# Reshaping a minibinder against a halobacterial polyketide cyclase/dehydrase

The surface this binder covers runs from the edge of a sheet, across loops rich in leucine, valine and phenylalanine, to a helix, with charged residues around its rim. It belongs to a polyketide cyclase/dehydrase from Halobacteria.

Target sequence: MPKTFGWLVGTREPVAGAVGVGVGRYRRRPPPSTVPNRCGVTLTGLERVGGGMQTVTVSRRVDAPPEQVRAAMDDLEAFMLAAGFTEVTVEGEAMHLENQVGLATVTLDLRLVEREADLAYEQADGFFETMDTEYRVEPVDGGSEITATTDFELDVALVGQVLDATVIKRQRRHELESQFDWLEDRFA

Starting binder: MKKKLSEKEILEKLKEFPKERYKELAKIIKENKGRPPEVLSEETFQKMFAYDAQMAELAKKYRKQ

This is the structural model for those sequences.
């Protein structure tokens, strides 16, 4: 396994006000591409606060040490297929996912990002307005506890009119729990 | 000028699109108003998610022309 999927040591970045003290030269300059890029500016100059924003957090204990759990998660194609996507393509730090649902195809293009989490990605393009997901694996007595947090925003103009955010929130929870089921099954 | 639909026009087109499925969704929403999504049966949930996916796909199509 090559190095890893992207997180670097020293991610205890003292980011905050500490300027330039880190070490070095691989400080990610840009704040995470949380996308100011995409919008350049918010589309309106009016800030969209709260509308459509959702958070899901799930946790699970798995009977394996953290290193083994992280190694299983590094099989990104298998891990993302475990969420229930019907097609997964991984190329470098980019992933393309499809979920065929009835007559529609939900698509996501994701990019792995470096965070203090053990695995993190955000949507570069796709079904959501924005989406970010992080996984953290911690040692516990007898194994590991994995916590996943996904934050996403739906198109505010559509939510409550033609989209039901609670259904989409349940879908995200189901996807994360399915990944955790897959991990449990591997280490059962 | 190219007729870019306004967001309001897009919403109106979405609400008229497939009245049969919209009618079923409206009934499901009415029957489950205020209930947590976890109490939906799997069959009901999958229908509602498929409908949402369809609406999102159509909205993208209407926006891109």
């Amino acid at each position: 396994m090559p190095k890893t999927f992207g997180w670097l040591v020293g991610t205890r970045e003292p980011v905050a006000g500490a300027v330039g003290v880190g070490v070095g030269r691989y400080r990610r300059r840009p704040p995470p591409s949380t996308v100011p890029n995409r919008c350049g500016v918010t589309l309106t100059g009016l800030e969209r606060v709260g509308g459509g924003m959702q958070t899901v957090t799930v946790s699970r204990r798995v009977d394996a040490p953290p290193e083994q759990v992280r190694a299983a998660m590094d099989d990104l194609e298998a891990f993302m297929l475990a969420a229930g996507f019907t097609e997964v393509t991984v190329e470098g730090e980019a992933m393309h996912l499809e979920n065929q649902v009835g007559l529609a195809t939900v698509t996501l293009d994701l990019r792995l990002v470096e965070r203090e989490a053990d695995l993190a990605y955000e949507q570069a393009d796709g079904f959501f307005e924005t989406m970010d997901t992080e996984y953290r694996v911690e040692p516990v007595d007898g194994g590991s506890e994995i916590t996943a947090t996904t934050d996403f925003e739906l198109d505010v103009a559509l939510v409550g009119q033609v989209l039901d955010a609670t259904v989409i929130k349940r879908q995200r929870r189901h996807e994360l729990e399915s990944q955790f089921d897959w991990l449990e099954d591997r280490f059962a | 000028m190219k007729k870019k639909l306004s967001e309001k026009e897009i919403l109106e087109k979405l609400k008229e699109f497939p009245k049969e499925r919209y009618k079923e969704l409206a009934k499901i929403i009415k029957e489950n108003k205020g209930r947590p999504p976890e109490v939906l049966s799997e069959e009901t949930f999958q229908k509602m998610f498929a409908y949402d996916a369809q609406m999102a796909e159509l909205a993208k199509k209407y926006r891109k022309q």

All structures and outcomes here are computed predictions about the interface, not measurements. Each round is compared with the parent sequence, the best design so far. Changes are always to the 65-residue binder, and their contact partners are on the target.

## P37A

The binder's loop residue Pro37 rests against Thr166 and Arg170, and its backbone hydrogen-bonds to Arg170. Does P37A leave predicted binding unchanged?

No, it goes up, and this becomes the parent sequence. Alanine makes the same contacts, so they do not explain the gain.

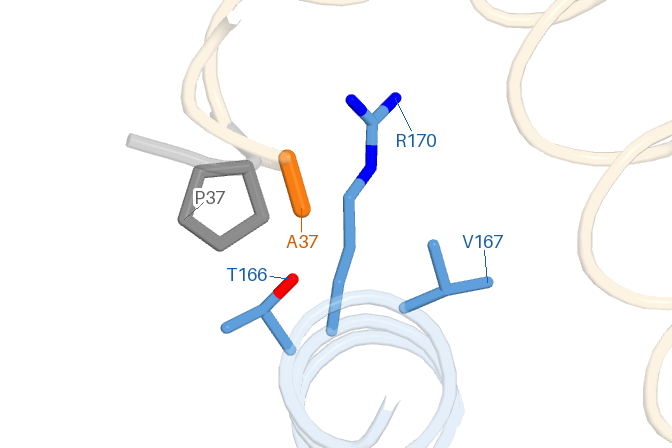
P37A beside target Thr166, Val167 and Arg170, with the old side chain gray, the new one orange and the target's residues blue. Here and below, any dashes link polar atoms that lie close in one sampled model; some don't hold up in repeat predictions, and the text doesn't count them.

## D52Y

Asp52, in the binder's third helix, touches Leu163, Asp164 and Ile168 and hydrogen-bonds to the Asp164 backbone. Is the D52Y variant expected to keep, gain or lose binding?

It is likely to lose binding. Tyrosine keeps Leu163 and Ile168 but drops the hydrogen bond. The binder shifts, and its Leu14 and Lys15 lose their packing and hydrogen bond respectively, suggesting that the ring fits poorly in this setting.

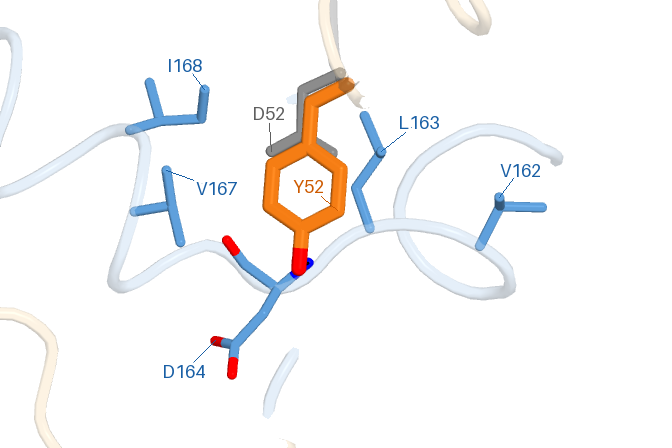
D52Y with target Leu163, Asp164 and Ile168.

## E7D/I29N/F45H

Glu7, in the first helix, lies near the like-charged Asp155. Ile29, in the second, has no lasting target contact, and Phe45, in the third, lies against Val167, Arg170 and Gln171. If the binder carried E7D/I29N/F45H, would its predicted binding get stronger?

Yes, and all three are carried forward. In a shifted pose, Asp7 touches Ala157, Asn29 stays clear of the target, and His45 keeps the ring's contacts while hydrogen-bonding to Gln171. Less repulsion and the added bond could both help, but neither is tested alone.

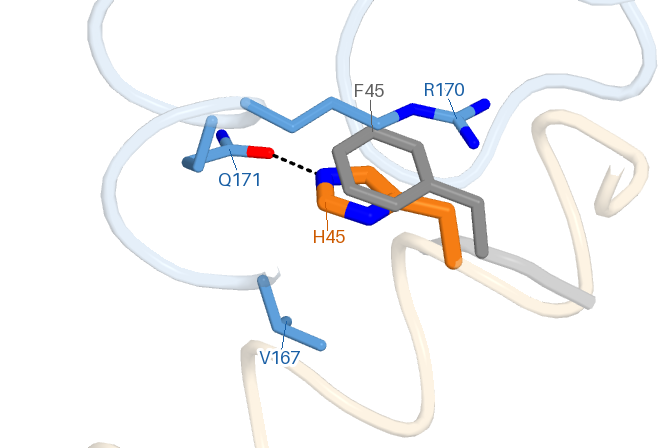
F45H with target Val167, Arg170 and Gln171, the old binder overlaid on the new pose.

## L40V/M55V/E57P

The backbone of loop residue Leu40 hydrogen-bonds to Arg170. In the third helix, Met55 touches Val162 and Glu57 grazes Thr105. Would L40V/M55V/E57P make the modelled binding worse or better?

Far worse, and the binder can no longer be placed reliably. Proline within a helix is a natural suspect because it breaks backbone hydrogen bonding, though either valine may share the blame.

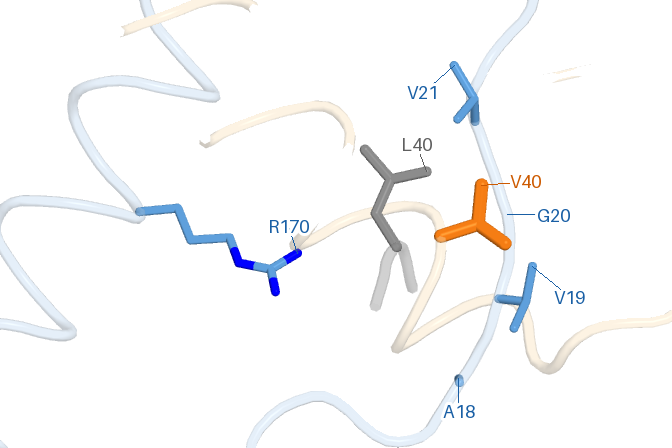
L40V overlaid on the parent's pose, near target Val19, Val21 and Arg170.

## A56R

Ala56, in the third helix, sits against Phe127. Does A56R leave computed binding unchanged?

No, it goes down. Arginine reaches Leu154 and Val159 as well, but the binder moves and its Asp52 loses the bond to Asp164. The site probably lacks room for a long side chain.

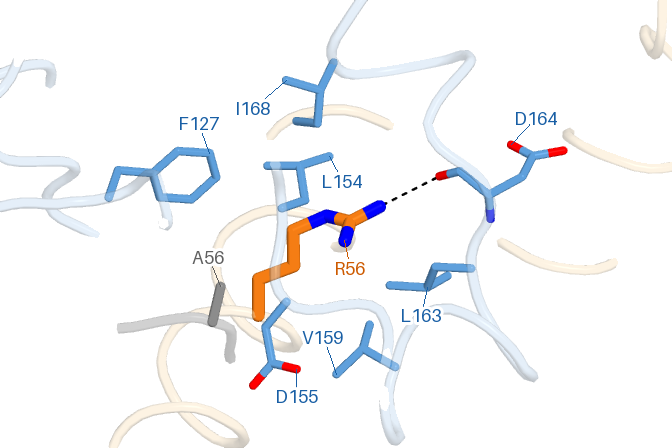
A56R among target Phe127, Leu154 and Val159.

## K33T/A59W

Lys33, in a loop, has no persistent partner, while Ala59, in the third helix, meets Leu158. Should we expect K33T/A59W to keep, gain or lose binding?

It is predicted to lose binding. Thr33 makes no stable contact, and Trp59 spreads over Asp155, Ala157 and Leu158 as the first helix's contacts rearrange. The bulky ring may displace the binder, although its effect is not isolated.

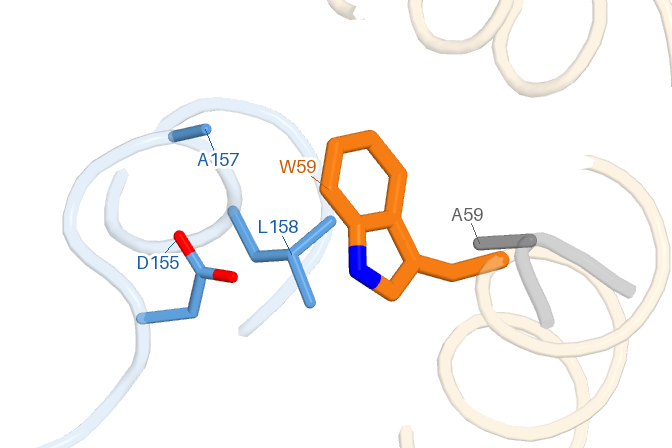
A59W with target Asp155, Ala157 and Leu158, the old binder overlaid on the new pose.

## L14Q/R21K

Leu14, in the first helix, touches Val162, and Arg21, in the second, touches Leu103. With L14Q/R21K, would predicted binding get stronger?

No, it would weaken greatly. The pose changes, Gln14 only brushes Val162, and Lys21 finds no regular partner. Both hydrophobic contacts fade, and either loss could matter.

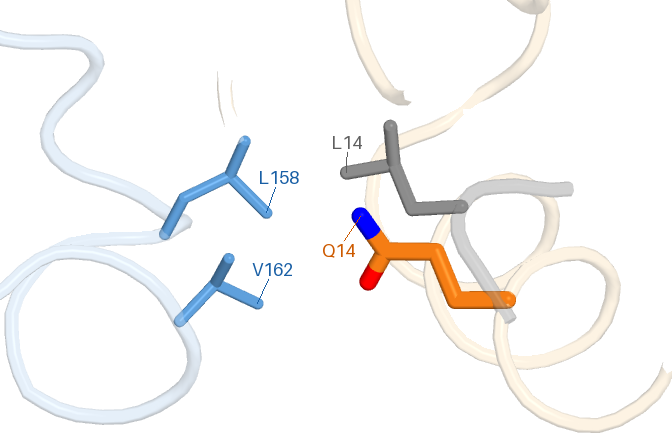
L14Q beside target Leu158 and Val162.

## L40T

Leu40 holds Arg170 through its backbone. Hypothetically, would L40T make this binder worse or better?

Worse, by prediction. The binder shifts, and both Thr40 and Ala37 lose their backbone bonds to Arg170, though its Ser41 gains a hydrogen bond there. A side chain branched close to the backbone may reshape the loop, which would also fit the earlier valine variant.

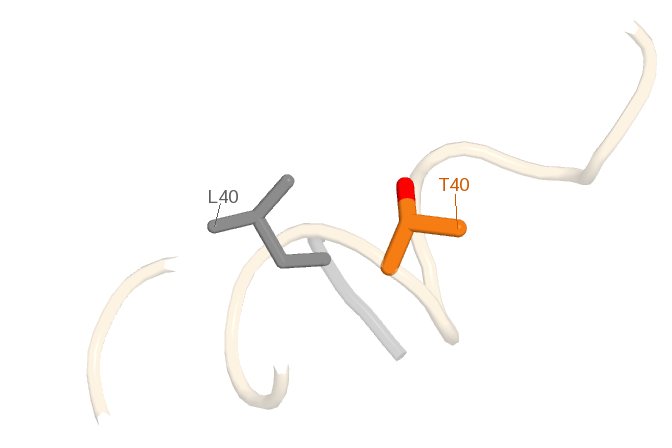
L40T, the old binder overlaid on the new pose, with no target residue near enough to draw.

## L25R/M48L/F49K

Leu25, in the second helix, has no regular target contact. In the third, Met48 touches Val167, and Phe49 touches Ile168 and Gln171. Does L25R/M48L/F49K leave predicted binding unchanged?

No, it falls sharply, and no dependable pose emerges. Putting charges in two hydrophobic positions could disturb the fold or the interface, but the three changes cannot be separated.

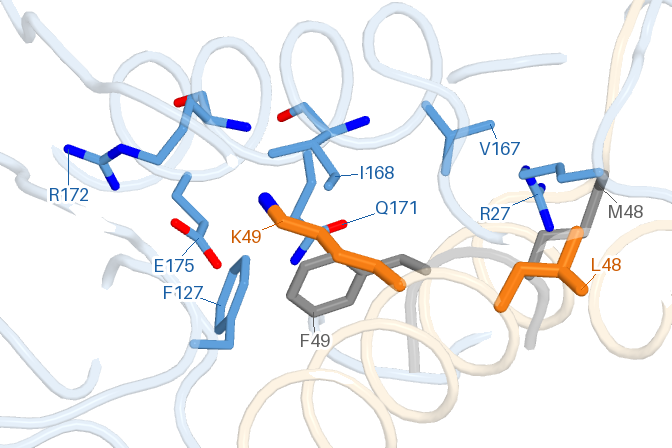
F49K and M48L overlaid on the parent's pose, near target Phe127, Val167, Ile168 and Gln171.

## L14M

Leu14 lies against Val162. Is L14M expected to keep, gain or lose binding?

It is likely to lose binding. Methionine touches Leu158 instead. Since it is also hydrophobic, leucine's branched shape may be what suits this spot.

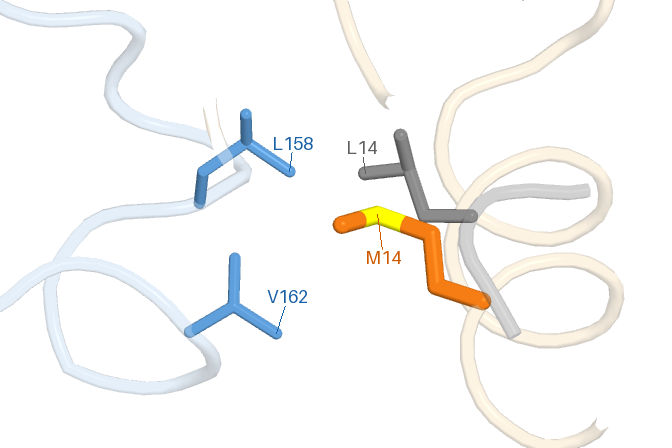
L14M beside target Leu158 and Val162.

## L40E/D52Y

Leu40 bonds to Arg170 through its backbone, while Asp52 touches Leu163 and bonds to the Asp164 backbone. If the binder carried L40E/D52Y, would computed binding strengthen?

No, it would weaken. Glu40 keeps the backbone bond but forms no salt bridge. Tyr52 again meets Leu163 and Ile168 in a shifted pose, without aspartate's hydrogen bond. The resemblance to D52Y alone points tentatively to the tyrosine.

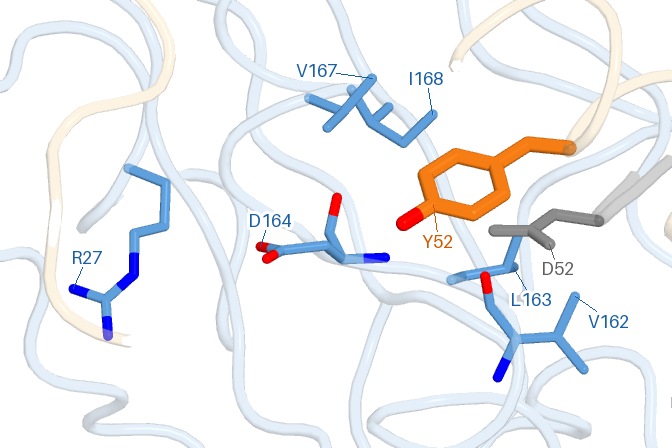
D52Y with target Val162, Leu163, Asp164 and Ile168.

## E57K

Glu57 makes only glancing contact with Thr105 on the target's sheet. Would E57K make predicted binding worse or better?

Better, and it joins the parent sequence. Lysine forms a salt bridge with Asp125, hydrogen-bonds to Thr107 and lies along Gly126 and Phe127. Matching the target's negative charge probably outweighs the loss of Leu14's contact with Val162 as the binder shifts.

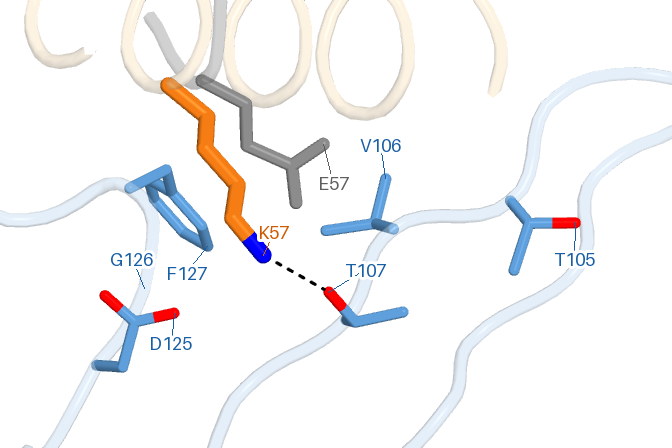
E57K with target Thr107, Asp125, Gly126 and Phe127.

## F49L

The binder's Phe49 now sits against Phe127 and Gln171. Does F49L leave modelled binding unchanged?

No, it drops steeply. Leucine touches Val101, Val167 and Gln171 but misses Phe127, and the binder's Gln46, Ala53 and Ala56 each lose a contact. The aromatic ring appears to help seat this stretch of helix.

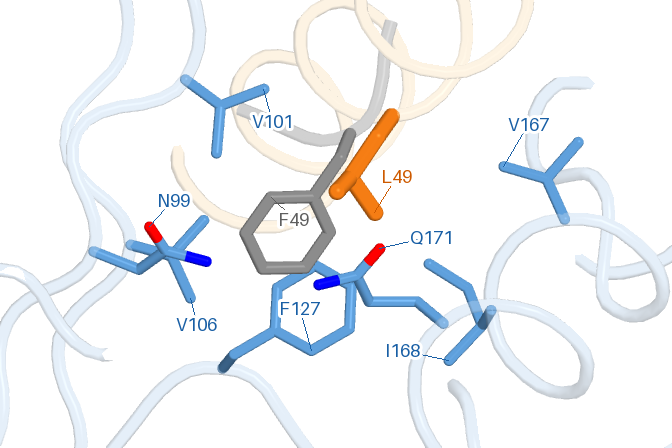
F49L among target Val101, Phe127, Val167 and Gln171.

## F49V

Phe49 again starts out against Phe127 and Gln171. Is F49V expected to keep, gain or lose binding?

It is likely to lose binding, though less than F49L. Valine retains only Gln171. Both replacements give up Phe127, supporting a role for the ring, but size alone cannot explain why the smaller one costs less.

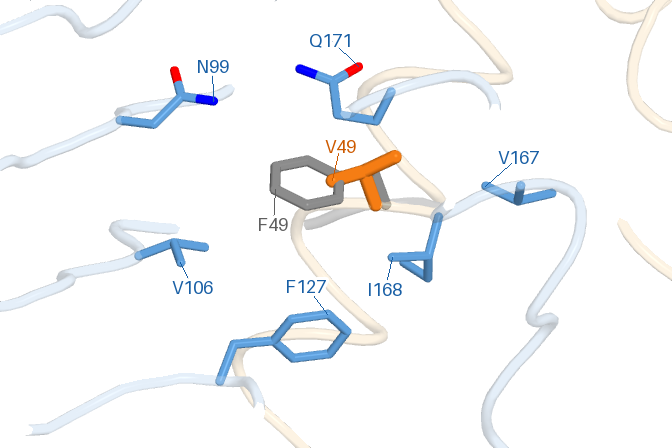
F49V with target Phe127, Ile168 and Gln171.

## A56G

Ala56 now touches both Phe127 and Leu163. With A56G, would predicted binding get stronger?

No, it would weaken. Glycine scarcely reaches Phe127, Leu158 or Leu163, and the binder shifts. Alanine's methyl group probably fills a small space while also steadying the helix.

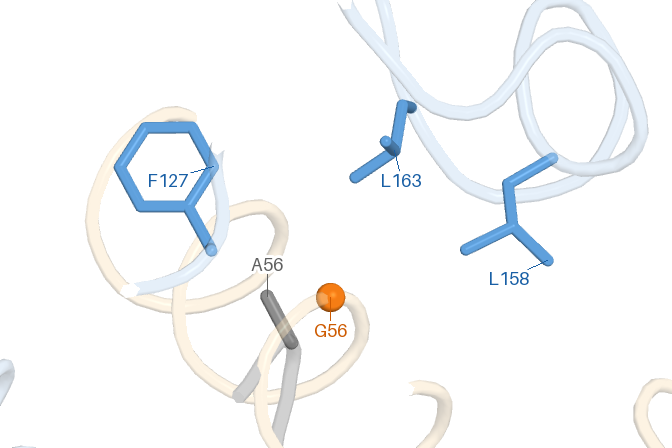
A56G near target Phe127, Leu158 and Leu163.

## A37L/A53K

Ala37 touches Thr166 and bonds to Arg170 through its backbone. Ala53, in the third helix, nestles against Val106 and Phe127. Would A37L/A53K make computed binding worse or better?

Much worse, leaving the binder's position uncertain. A long, charged lysine in that hydrophobic spot is a plausible cause, but Leu37 cannot be cleared.

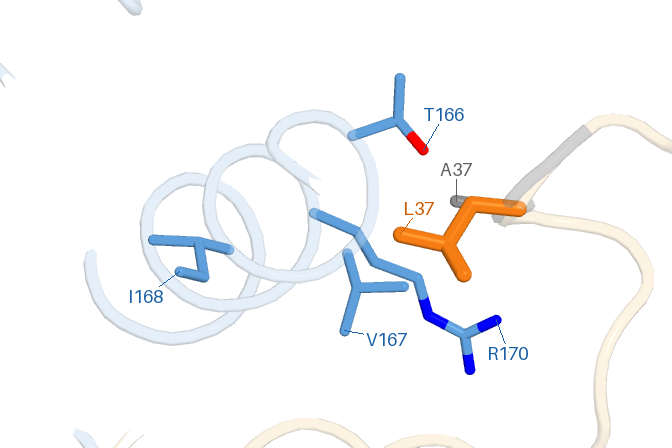
A37L overlaid on the parent's pose, beside target Thr166, Val167 and Arg170.

## A37I/D52Y

Ala37 meets Thr166 and Arg170, while Asp52 touches Leu163 and bonds to the Asp164 backbone. Does A37I/D52Y leave predicted binding unchanged?

No, it goes up, and both changes are kept. Ile37 retains alanine's contacts and adds Val167. Tyr52 now lies across Val162, Leu163, Asp164 and Val167, away from the Ile168 it met before. Isoleucine, or the pose inherited from E57K, may let the ring settle differently. Alternatively, isoleucine may supply the whole gain.

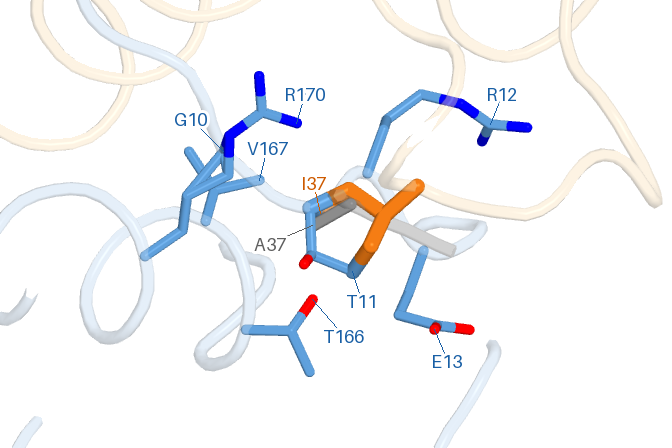
A37I with target Thr166, Val167 and Arg170, the old binder overlaid on the new pose.

## A56R

In the updated parent sequence, Ala56 touches Phe127. Is A56R expected to keep, gain or lose binding here?

It is predicted to lose a great deal. Arginine forms salt bridges with Glu129 and Asp155 and hydrogen bonds to the backbone of Gly126, Phe127 and Phe128. Yet the binder shifts, its Leu11 leaves Val162, and its Arg21 and Tyr51 leave Ala104. Making room for arginine seems to cost more than the new contacts repay.

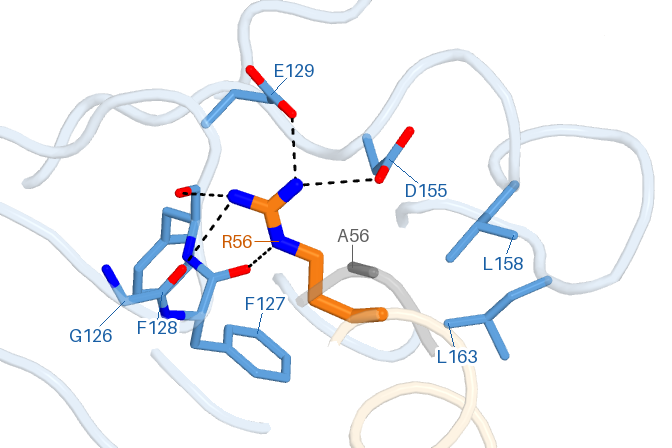
A56R with target Gly126, Phe127, Phe128, Glu129 and Asp155.

## What this target wants from a binder

The best design comes from the A37I/D52Y round and differs from the start by E7D/I29N/P37I/F45H/D52Y/E57K. It is predicted to bind far better, with a confidently modelled interface.

Final binder: MKKKLSDKEILEKLKEFPKERYKELAKINKENKGRPIEVLSEETHQKMFAYYAQMAKLAKKYRKQ

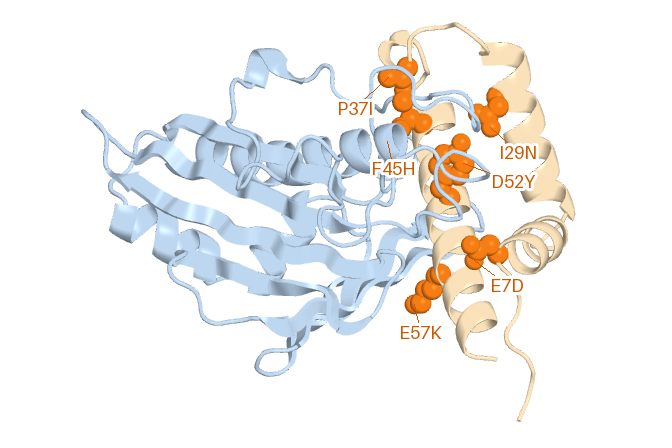
The final complex, with the target pale blue, the binder pale orange and side chains that differ from the start as orange spheres.

The predictions favor a third helix fitted closely around the target's Phe127, with aromatic Phe49 and small alanines at 56 and, less certainly, 53. Beside these, Lys57 answers the target's Asp125, and Arg63 pairs with its Asp155. On the first helix, Leu11 and Leu14 cover the hydrophobic loop around the target's Leu158.

At the target's helix, the favored arrangement has the backbones of binder residues 37 and 40 holding Arg170, with leucine kept at 40 and a polar ring, His45, bonding to Gln171. His45, Ile37 and Tyr52 all arrive alongside other changes, and tyrosine is favored only in the design that also has Ile37 and Lys57.

The predictions argue against an aliphatic residue at 49, arginine or glycine at 56, threonine at 40 and methionine at 14. Proline at 57, lysine at 53 and tryptophan at 59 are suspect, though never tested alone. Extra contacts, even salt bridges, appear to help only when the rest of the binder stays well seated.